Student: A tryptophan sits in a loop of this binding site, on a RanBP2-type domain-containing protein from Ferrimonas.

The target sequence is: MDSYVELYRAANMIEAHAVKGYLEQHGILVRVLGEALGGAAGELPVESQEVRLLVERRHQSEALTLLQRYQQELAPWQCAACGEQNDGHFEVCWRCGAEPEA

The starting nanobody is: EVQLVESGGGLVQPGRSLTLSCAASGFTIIYNLMGWYRQAPGKQRELVAAIADDDRYYADSVKGRFTISRDNAKNSIYLQMNSLRPEDTALYYCARLYFTGTLRMTIVWGQGTQVTVSS

Co-folded model of the target and the binder:
């Protein structure tokens, strides 16, 4: 029926699934596809790389509208406690839970 | 009134198993990214495992030994810990990872349950 189209690419699976949950609470089905599409099957490390979020074409405009604030450019930051890179939309480090330094 | 309540921690010998449980209230786990973190004495807290939809993710240090699962009817997640080692000794926290209404990602924690692996 509808083809799936790429909505955007998340930096890791944690971000991807948080966004998926938000959109699905608004009635938009999202599929999360990691680099494993071209690689090994099974479980992926949490810190895995580019993660594609896909929605049905008929929902693309609505999904983009719901993510309008998320598409603001916010500077990424590096966690002072564990060194992990975090997207600017993260209030806390996804790996260790530490807050950015004030 | 979101609450996460962990249980199942204890003292066990190396090589043995434990199952941790986390009961959630104030929200349904179905649409949420849930996880287990741990903090060993003198160490930084770290993500151990996460579960969302049909996907499971594990830290390299526990892959093959730990299994995360959920029971939607009980609104609970679990961590099966097999082949426990002394370095798995830590306070284990259940966590909800989610975007707020302003699309900022945050984490809500439980109080933690202690796991001690010792002879």
């Amino acid at each position: 029926m509808d083809s799936y189209v790429e909505l955007y690419r998340a930096a890791n699976m944690i971000e991807a699934h948080a966004v998926k949950g938000y959109l699905e609470q608004h009635g938009i089905l999202v599929r999360v596809l990691g680099e494993a599409l071209g690689g090994a099957a099974g479980e992926l490390p949490v810190e895995s790389q580019e993660v594609r979020l896909l929605v049905e074409r008929r929902h693309q405009s609505e999904a983009l509208t719901l993510l309008q604030r998320y598409q603001q450019e916010l500077a990424p930051w590096q966690c002072a406690a564990c060194g992990e890179q975090n997207d600017g939309h993260f209030e806390v480090c996804w790996r260790c839970g530490a807050e950015p330094e004030a | 009134e979101v609450q996460l309540v962990e249980s199942g921690g204890g003292l066990v010998q190396p090589g043995r198993s434990l199952t941790l449980s986390c009961a959630a209230s104030g929200f349904t786990i179905i649409y949420n990214l849930m996880g287990w973190y741990r903090q060993a004495p003198g160490k930084q807290r770290e993500l151990v495992a996460a579960i969302a939809d049909d996907d499971r993710y594990y830290a390299d240090s526990v892959k093959g030994r730990f299994t995360i699962s959920r029971d939607n009817a009980k609104n609970s997640i679990y961590l099966q810990m097999n082949s426990l080692r002394p370095e798995d000794t830590a306070l284990y926290y259940c966590a909800r990872l989610y975007f707020t209404g302003t699309l900022r990602m945050t984490i809500v924690w439980g109080q933690g349950t202690q796991v001690t692996v010792s002879s």

How do they meet?

Tutor: The nanobody's framework lies against that tryptophan, the target's W94, while its binding loops, the CDRs, cover a helix and a neighbouring loop. Every structure here, and every gain, loss or tie, is a computational estimate rather than a measurement.

Student: Take L97I+M105E, in CDR3. L97 grazes the target's I14, while M105 touches its F90 and W94 and makes backbone hydrogen bonds with its H89 and E91. Is predicted affinity enhanced?

Tutor: No, comparable, so the start stays. The pose shifts, I97 makes only glancing contacts, and E105 loses target W94. The backbone bonds survive, probably because they require no particular side chain.

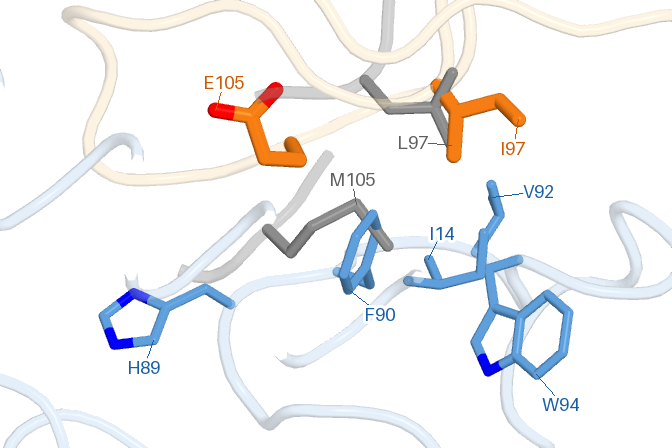
L97I+M105E near target I14, F90 and W94, with old side chains gray, new ones orange and target residues blue. These views use one predicted model apiece and draw its polar contacts as dashes; some don't hold up in repeat predictions, and the text doesn't count them.

Student: In CDR1, L33 touches target I14 and H17; in CDR2, A52 meets that same histidine. Does L33V+A52M cost any binding?

Tutor: No, predicted binding holds, and we keep the start. V33 loses target I14, but M52 reaches M13, I14 and H17 there, so the longer side chain may cover for the shorter.

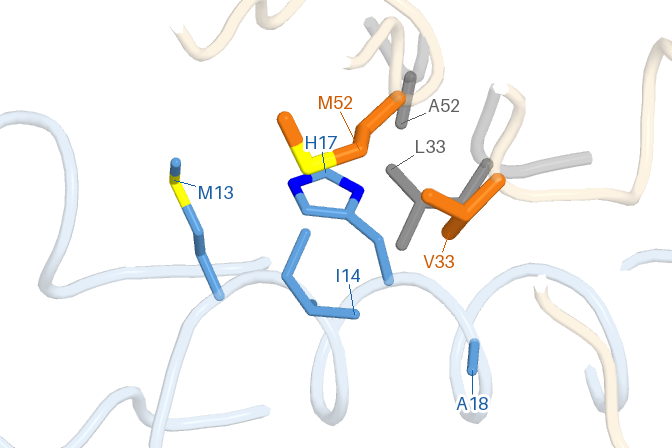
L33V+A52M beside target M13, I14 and H17.

Student: Assume L97F replaces the leucine grazing target I14. Is binding predicted to drop?

Tutor: No, to rise, making this the best design so far. F97 rests against target I14, suggesting that the larger hydrophobic ring closes a gap.

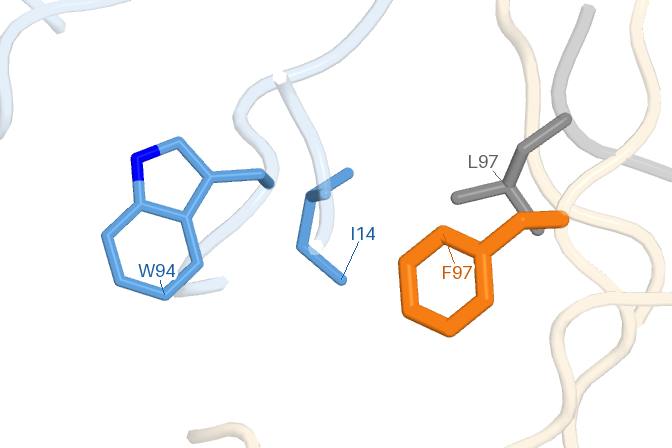
L97F with target I14 and W94.

Student: F97L+R104Q removes that ring and a CDR3 arginine touching target L74 and E91. Does this mutant bind less or more avidly?

Tutor: About equally, by prediction, so it isn't adopted. L97 only brushes target I14, and Q104 keeps only E91. The nanobody's T106 gains a hydrogen bond to that glutamate, which may compensate.

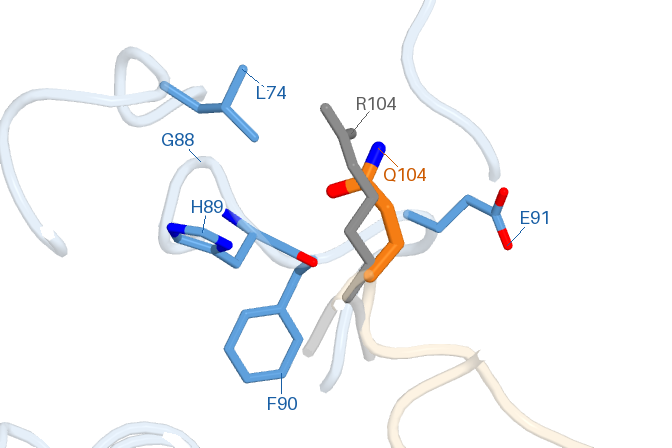
R104Q with target L74 and E91.

Student: A52G removes the methyl group lying against target H17. Is affinity enhanced?

Tutor: Yes, predicted affinity improves, and G52 is carried forward. It only skims target M13 and H17, but the nanobody's L33 and F99 now meet the histidine. Perhaps glycine lets these particular neighbours settle closer.

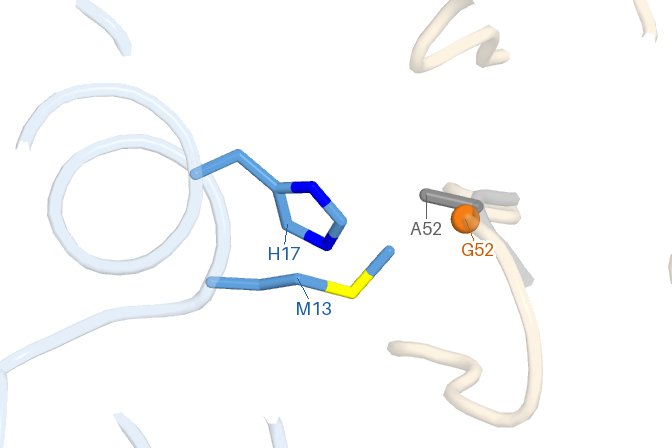
A52G beside target M13 and H17.

Student: Does F97L alone, taking the ring off target I14, cost us anything?

Tutor: Yes, predicted binding falls, so F97 stays. Leucine still reaches target I14, but the pose shifts and the nanobody's F99 leaves target H17. The ring may help seat CDR3.

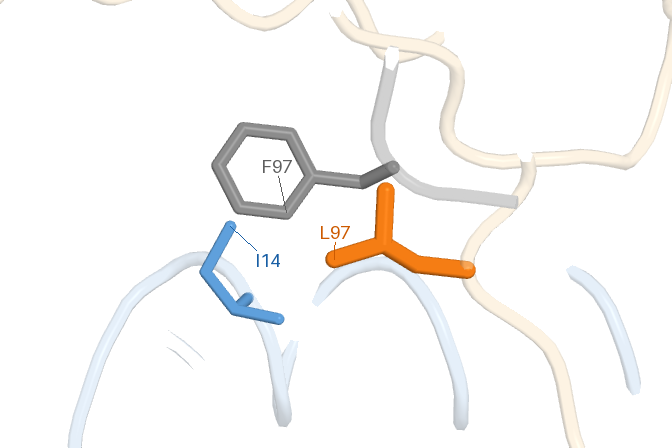
F97L next to target I14.

Student: L33 now touches target M13, I14 and H17, while CDR2's Y58 has no lasting contact. Assuming L33R+Y58R, is binding predicted to drop?

Tutor: Yes, sharply. No reliable pose emerges, so contacts can't explain it. A charge beside hydrophobic residues could be costly, but neither mutation is tested alone.

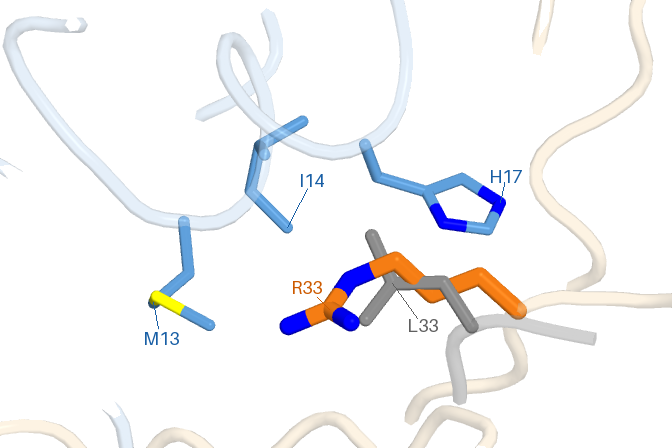
L33R with target M13, I14 and H17.

Student: L33I+R104K changes that leucine and the arginine now touching target L74, H89 and E91. Does it bind less or more avidly?

Tutor: Less avidly, in the prediction. I33 loses target M13, and K104 retains only target E91. Lysine preserves the charge but may lack arginine's reach, though either mutation could be responsible.

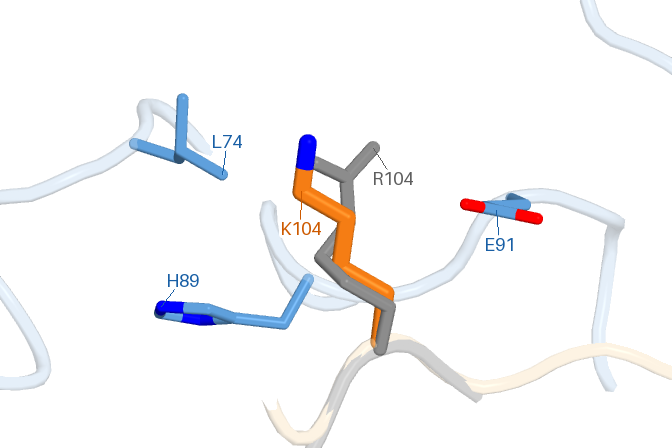
R104K with target L74, H89 and E91.

Student: CDR3's I107 leans on target V92. Does I107V enhance affinity?

Tutor: No, computed affinity is comparable, and I107 stays. Valine still meets target V92, so the extra carbon seems dispensable.

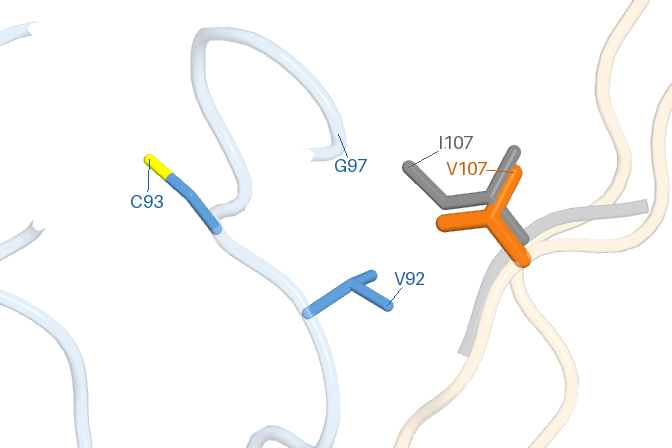
I107V near target V92, C93 and G97.

Student: L33I+Y57I alters the same leucine and a CDR2 tyrosine, both touching target M13. Is there a cost?

Tutor: Yes, a large predicted loss. I33 again lets go of target M13, while I57 keeps it. Losing the broad aromatic ring may matter, but the contacts hardly explain so steep a fall.

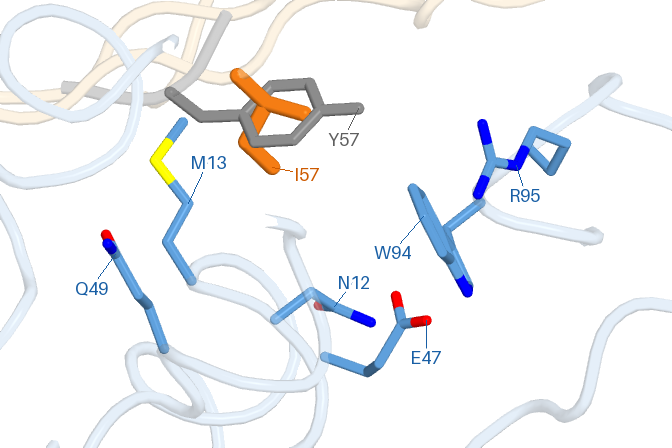
Y57I with target M13, Q49 and W94.

Student: CDR2's D55 touches target M13 and hydrogen-bonds to H17; our M105 nestles among target I14, F90, V92 and W94. With D55Y+M105F, is binding predicted to drop?

Tutor: Yes, it is. The pose shifts, Y55 loses the hydrogen bond, and F105 trades target V92 and W94 for A18. Either the missing bond or the rigid ring at 105 could be responsible.

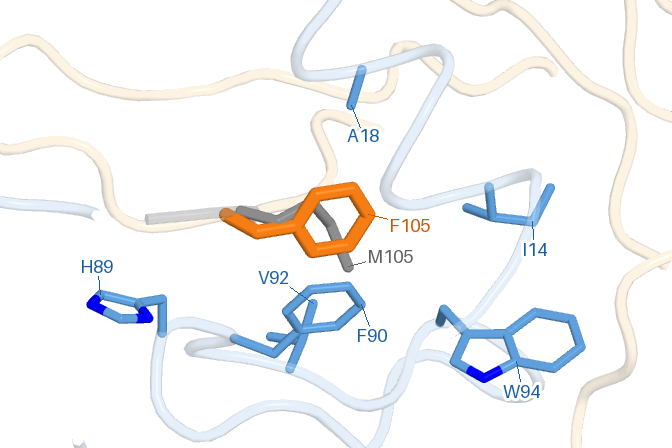
M105F near target I14, A18, F90 and W94, with the old binder laid onto the new pose.

Student: CDR2's D53 forms a salt bridge with target K20. Does D53Q bind less or more avidly?

Tutor: Far less avidly, by prediction. Q53 hydrogen-bonds to target E24 in a shifted pose. A neutral amide is probably a poor substitute for the charge pair.

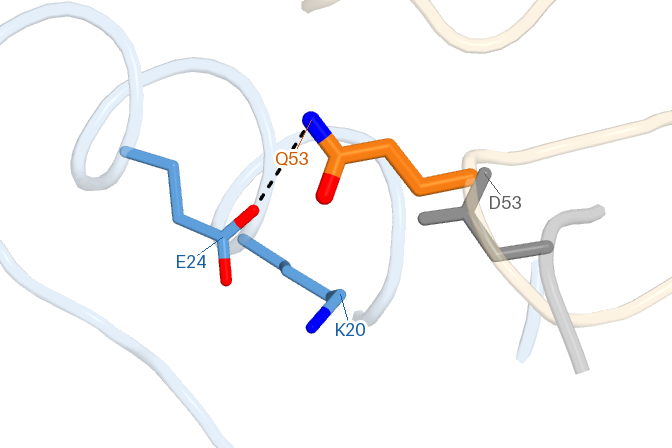
D53Q with target K20 and E24.

Student: CDR1's I29 has no stable contact, and CDR3's L103 lies along target G21, Y22 and Q25. Does I29V+L103Y enhance affinity?

Tutor: Yes, predicted affinity rises, and both mutations join the best design so far. Y103 touches target Y22 and hydrogen-bonds to Q25, while V29 stays out of contact. Tyrosine, offering both a ring and a hydroxyl, is the likelier contributor, but isn't tested separately.

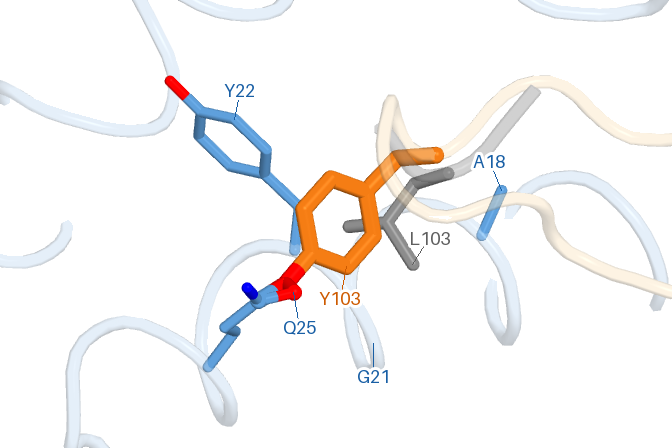
L103Y beside target G21, Y22 and Q25.

Student: CDR2's A50 touches target M13, and our D53 still pairs with target K20. Does A50I+D53H cost binding?

Tutor: Yes, modelled binding weakens. I50 adds target I14, but the salt bridge goes, as does the bond from our D55 to target H17. Those polar losses may outweigh the added contact.

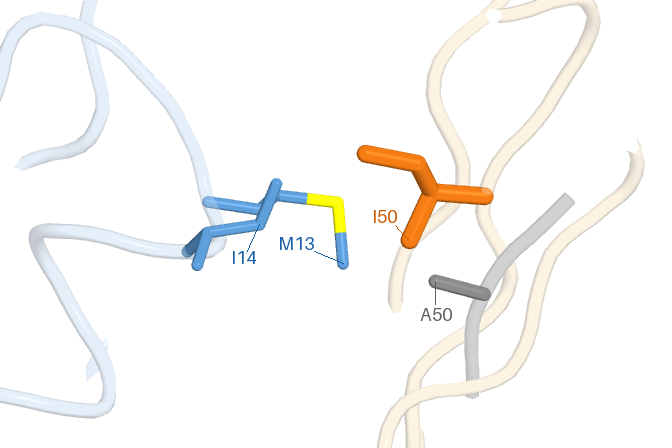
A50I with target M13 and I14.

Student: Suppose T102S replaces the CDR3 threonine skimming target H89. Is binding predicted to drop?

Tutor: No, to stay level, and T102 remains. Serine makes the same faint contact, so the methyl group probably contributes little.

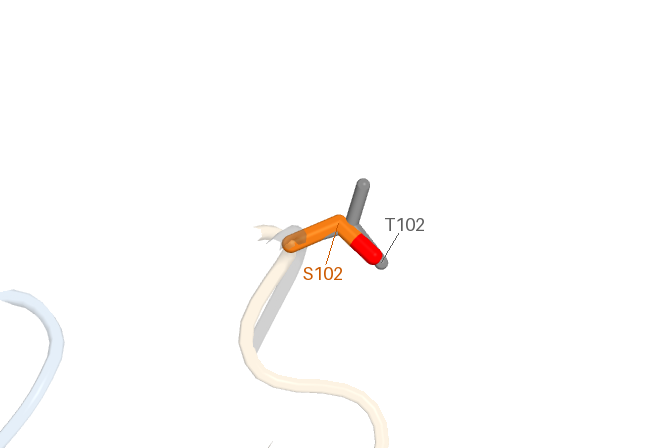
T102S, with no target residue near enough to draw.

Student: A50L+I107L changes the residues touching target M13 and V92, respectively. Less avid binding, or more?

Tutor: Less, as modelled. L50 adds target I14 and L107 keeps V92, but our M105 loses that valine and Y103 its bond to target Q25. Bulk at 50 may displace neighbours, though it always comes with another mutation.

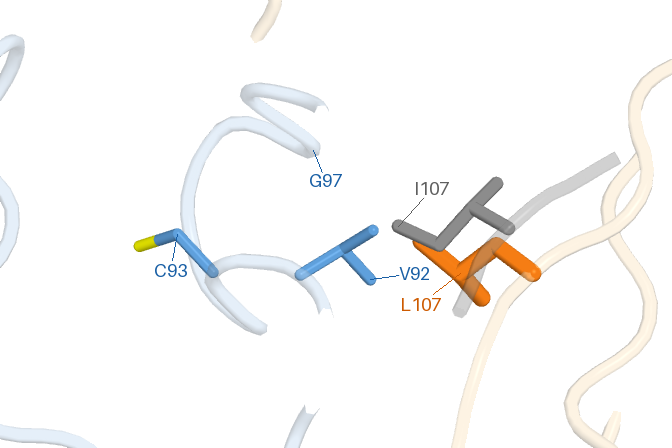
I107L near target V92, C93 and G97.

Student: Does D53S, replacing the partner of target K20, enhance affinity?

Tutor: No, predicted affinity is diminished. S53 merely brushes target H17, and our Y103 loses its bond to target Q25. Again the negative charge seems to matter.

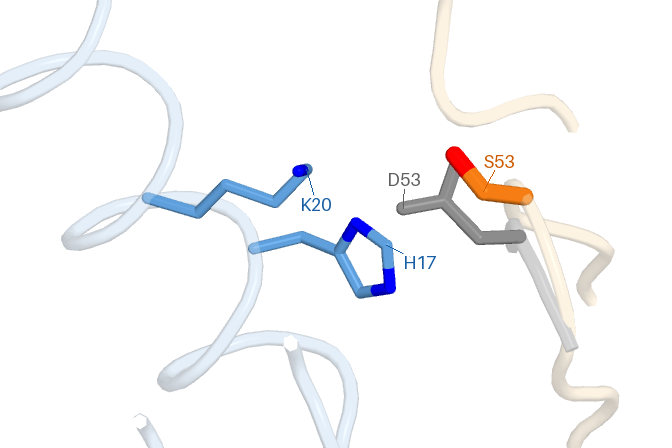
D53S with target H17 and K20.

Student: Does M105H cost anything, given methionine's place among target I14, F90, V92 and W94?

Tutor: Yes, computed binding declines. H105 keeps the backbone bonds and hydrogen-bonds to target Y70, but leaves I14, V92 and W94. Since the glutamate mutant ties, the trouble may be ring shape more than polarity.

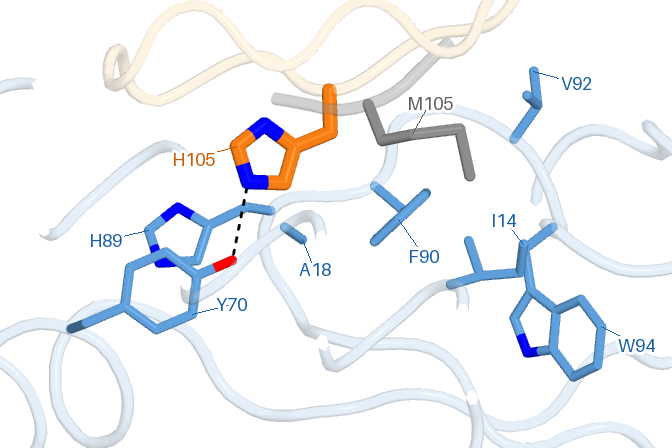
M105H among target I14, Y70, F90, V92 and W94.

Student: L33 touches target M13, I14 and H17, and our G52 skims that methionine and histidine. Assuming L33I+G52A, is binding predicted to drop?

Tutor: No, to rise, and both are kept. I33 and A52 each rest on target H17 alone, our D53 joins them, and our Y103 hydrogen-bonds to the backbone of target A18. Given glycine's earlier advantage and the losing L33I pairs, positions 33 and 52 may depend on each other.

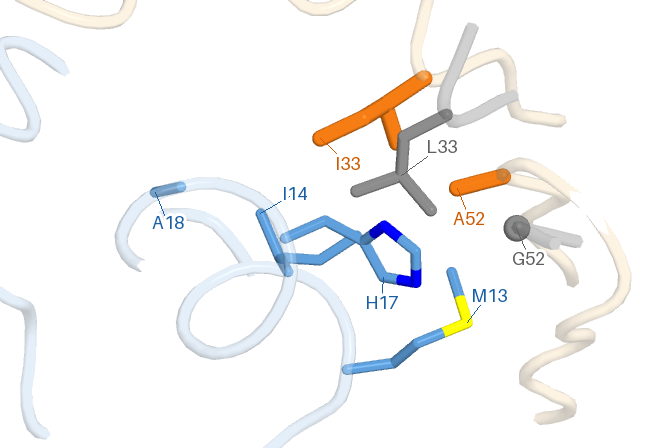
L33I+G52A beside target M13, I14, H17 and A18.

Student: Which design is best overall?

Tutor: This one, predicted to bind far better than the start. It carries I29V+L33I+L97F+L103Y, with alanine back at 52.

Its sequence is: EVQLVESGGGLVQPGRSLTLSCAASGFTVIYNIMGWYRQAPGKQRELVAAIADDDRYYADSVKGRFTISRDNAKNSIYLQMNSLRPEDTALYYCARFYFTGTYRMTIVWGQGTQVTVSS

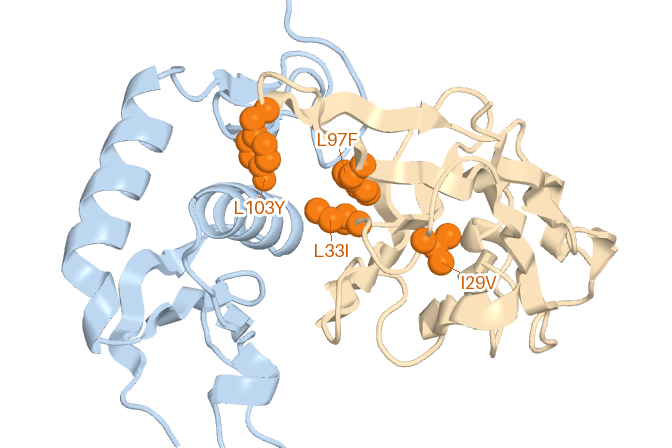
The final complex, with the target pale blue, the nanobody pale orange and side chains that differ from the start as orange spheres.

Student: So what does this target want from a binder?

Tutor: Along the helix, the predictions favor aromatic side chains in CDR3: F97 on target I14, and probably Y103 against target A18 and Y22. They favor aspartate at 53 for target K20, and compact I33 and A52 together around target H17. The best design also keeps D55 bonded to that histidine and Y57 over target M13.

On the loop, they favor keeping flexible M105, its backbone paired with target H89 and E91, and isoleucine or valine at 107 against target V92. Framework Y37 and L47 hydrogen-bond to the backbone of target W94 and R95, though neither is varied.

The clearest thing to avoid is losing the charge at 53. Rings at 105 also fare poorly. Bulk at 50, arginine at 33 and removing the ring at 57 look risky, but that evidence comes only from paired mutations.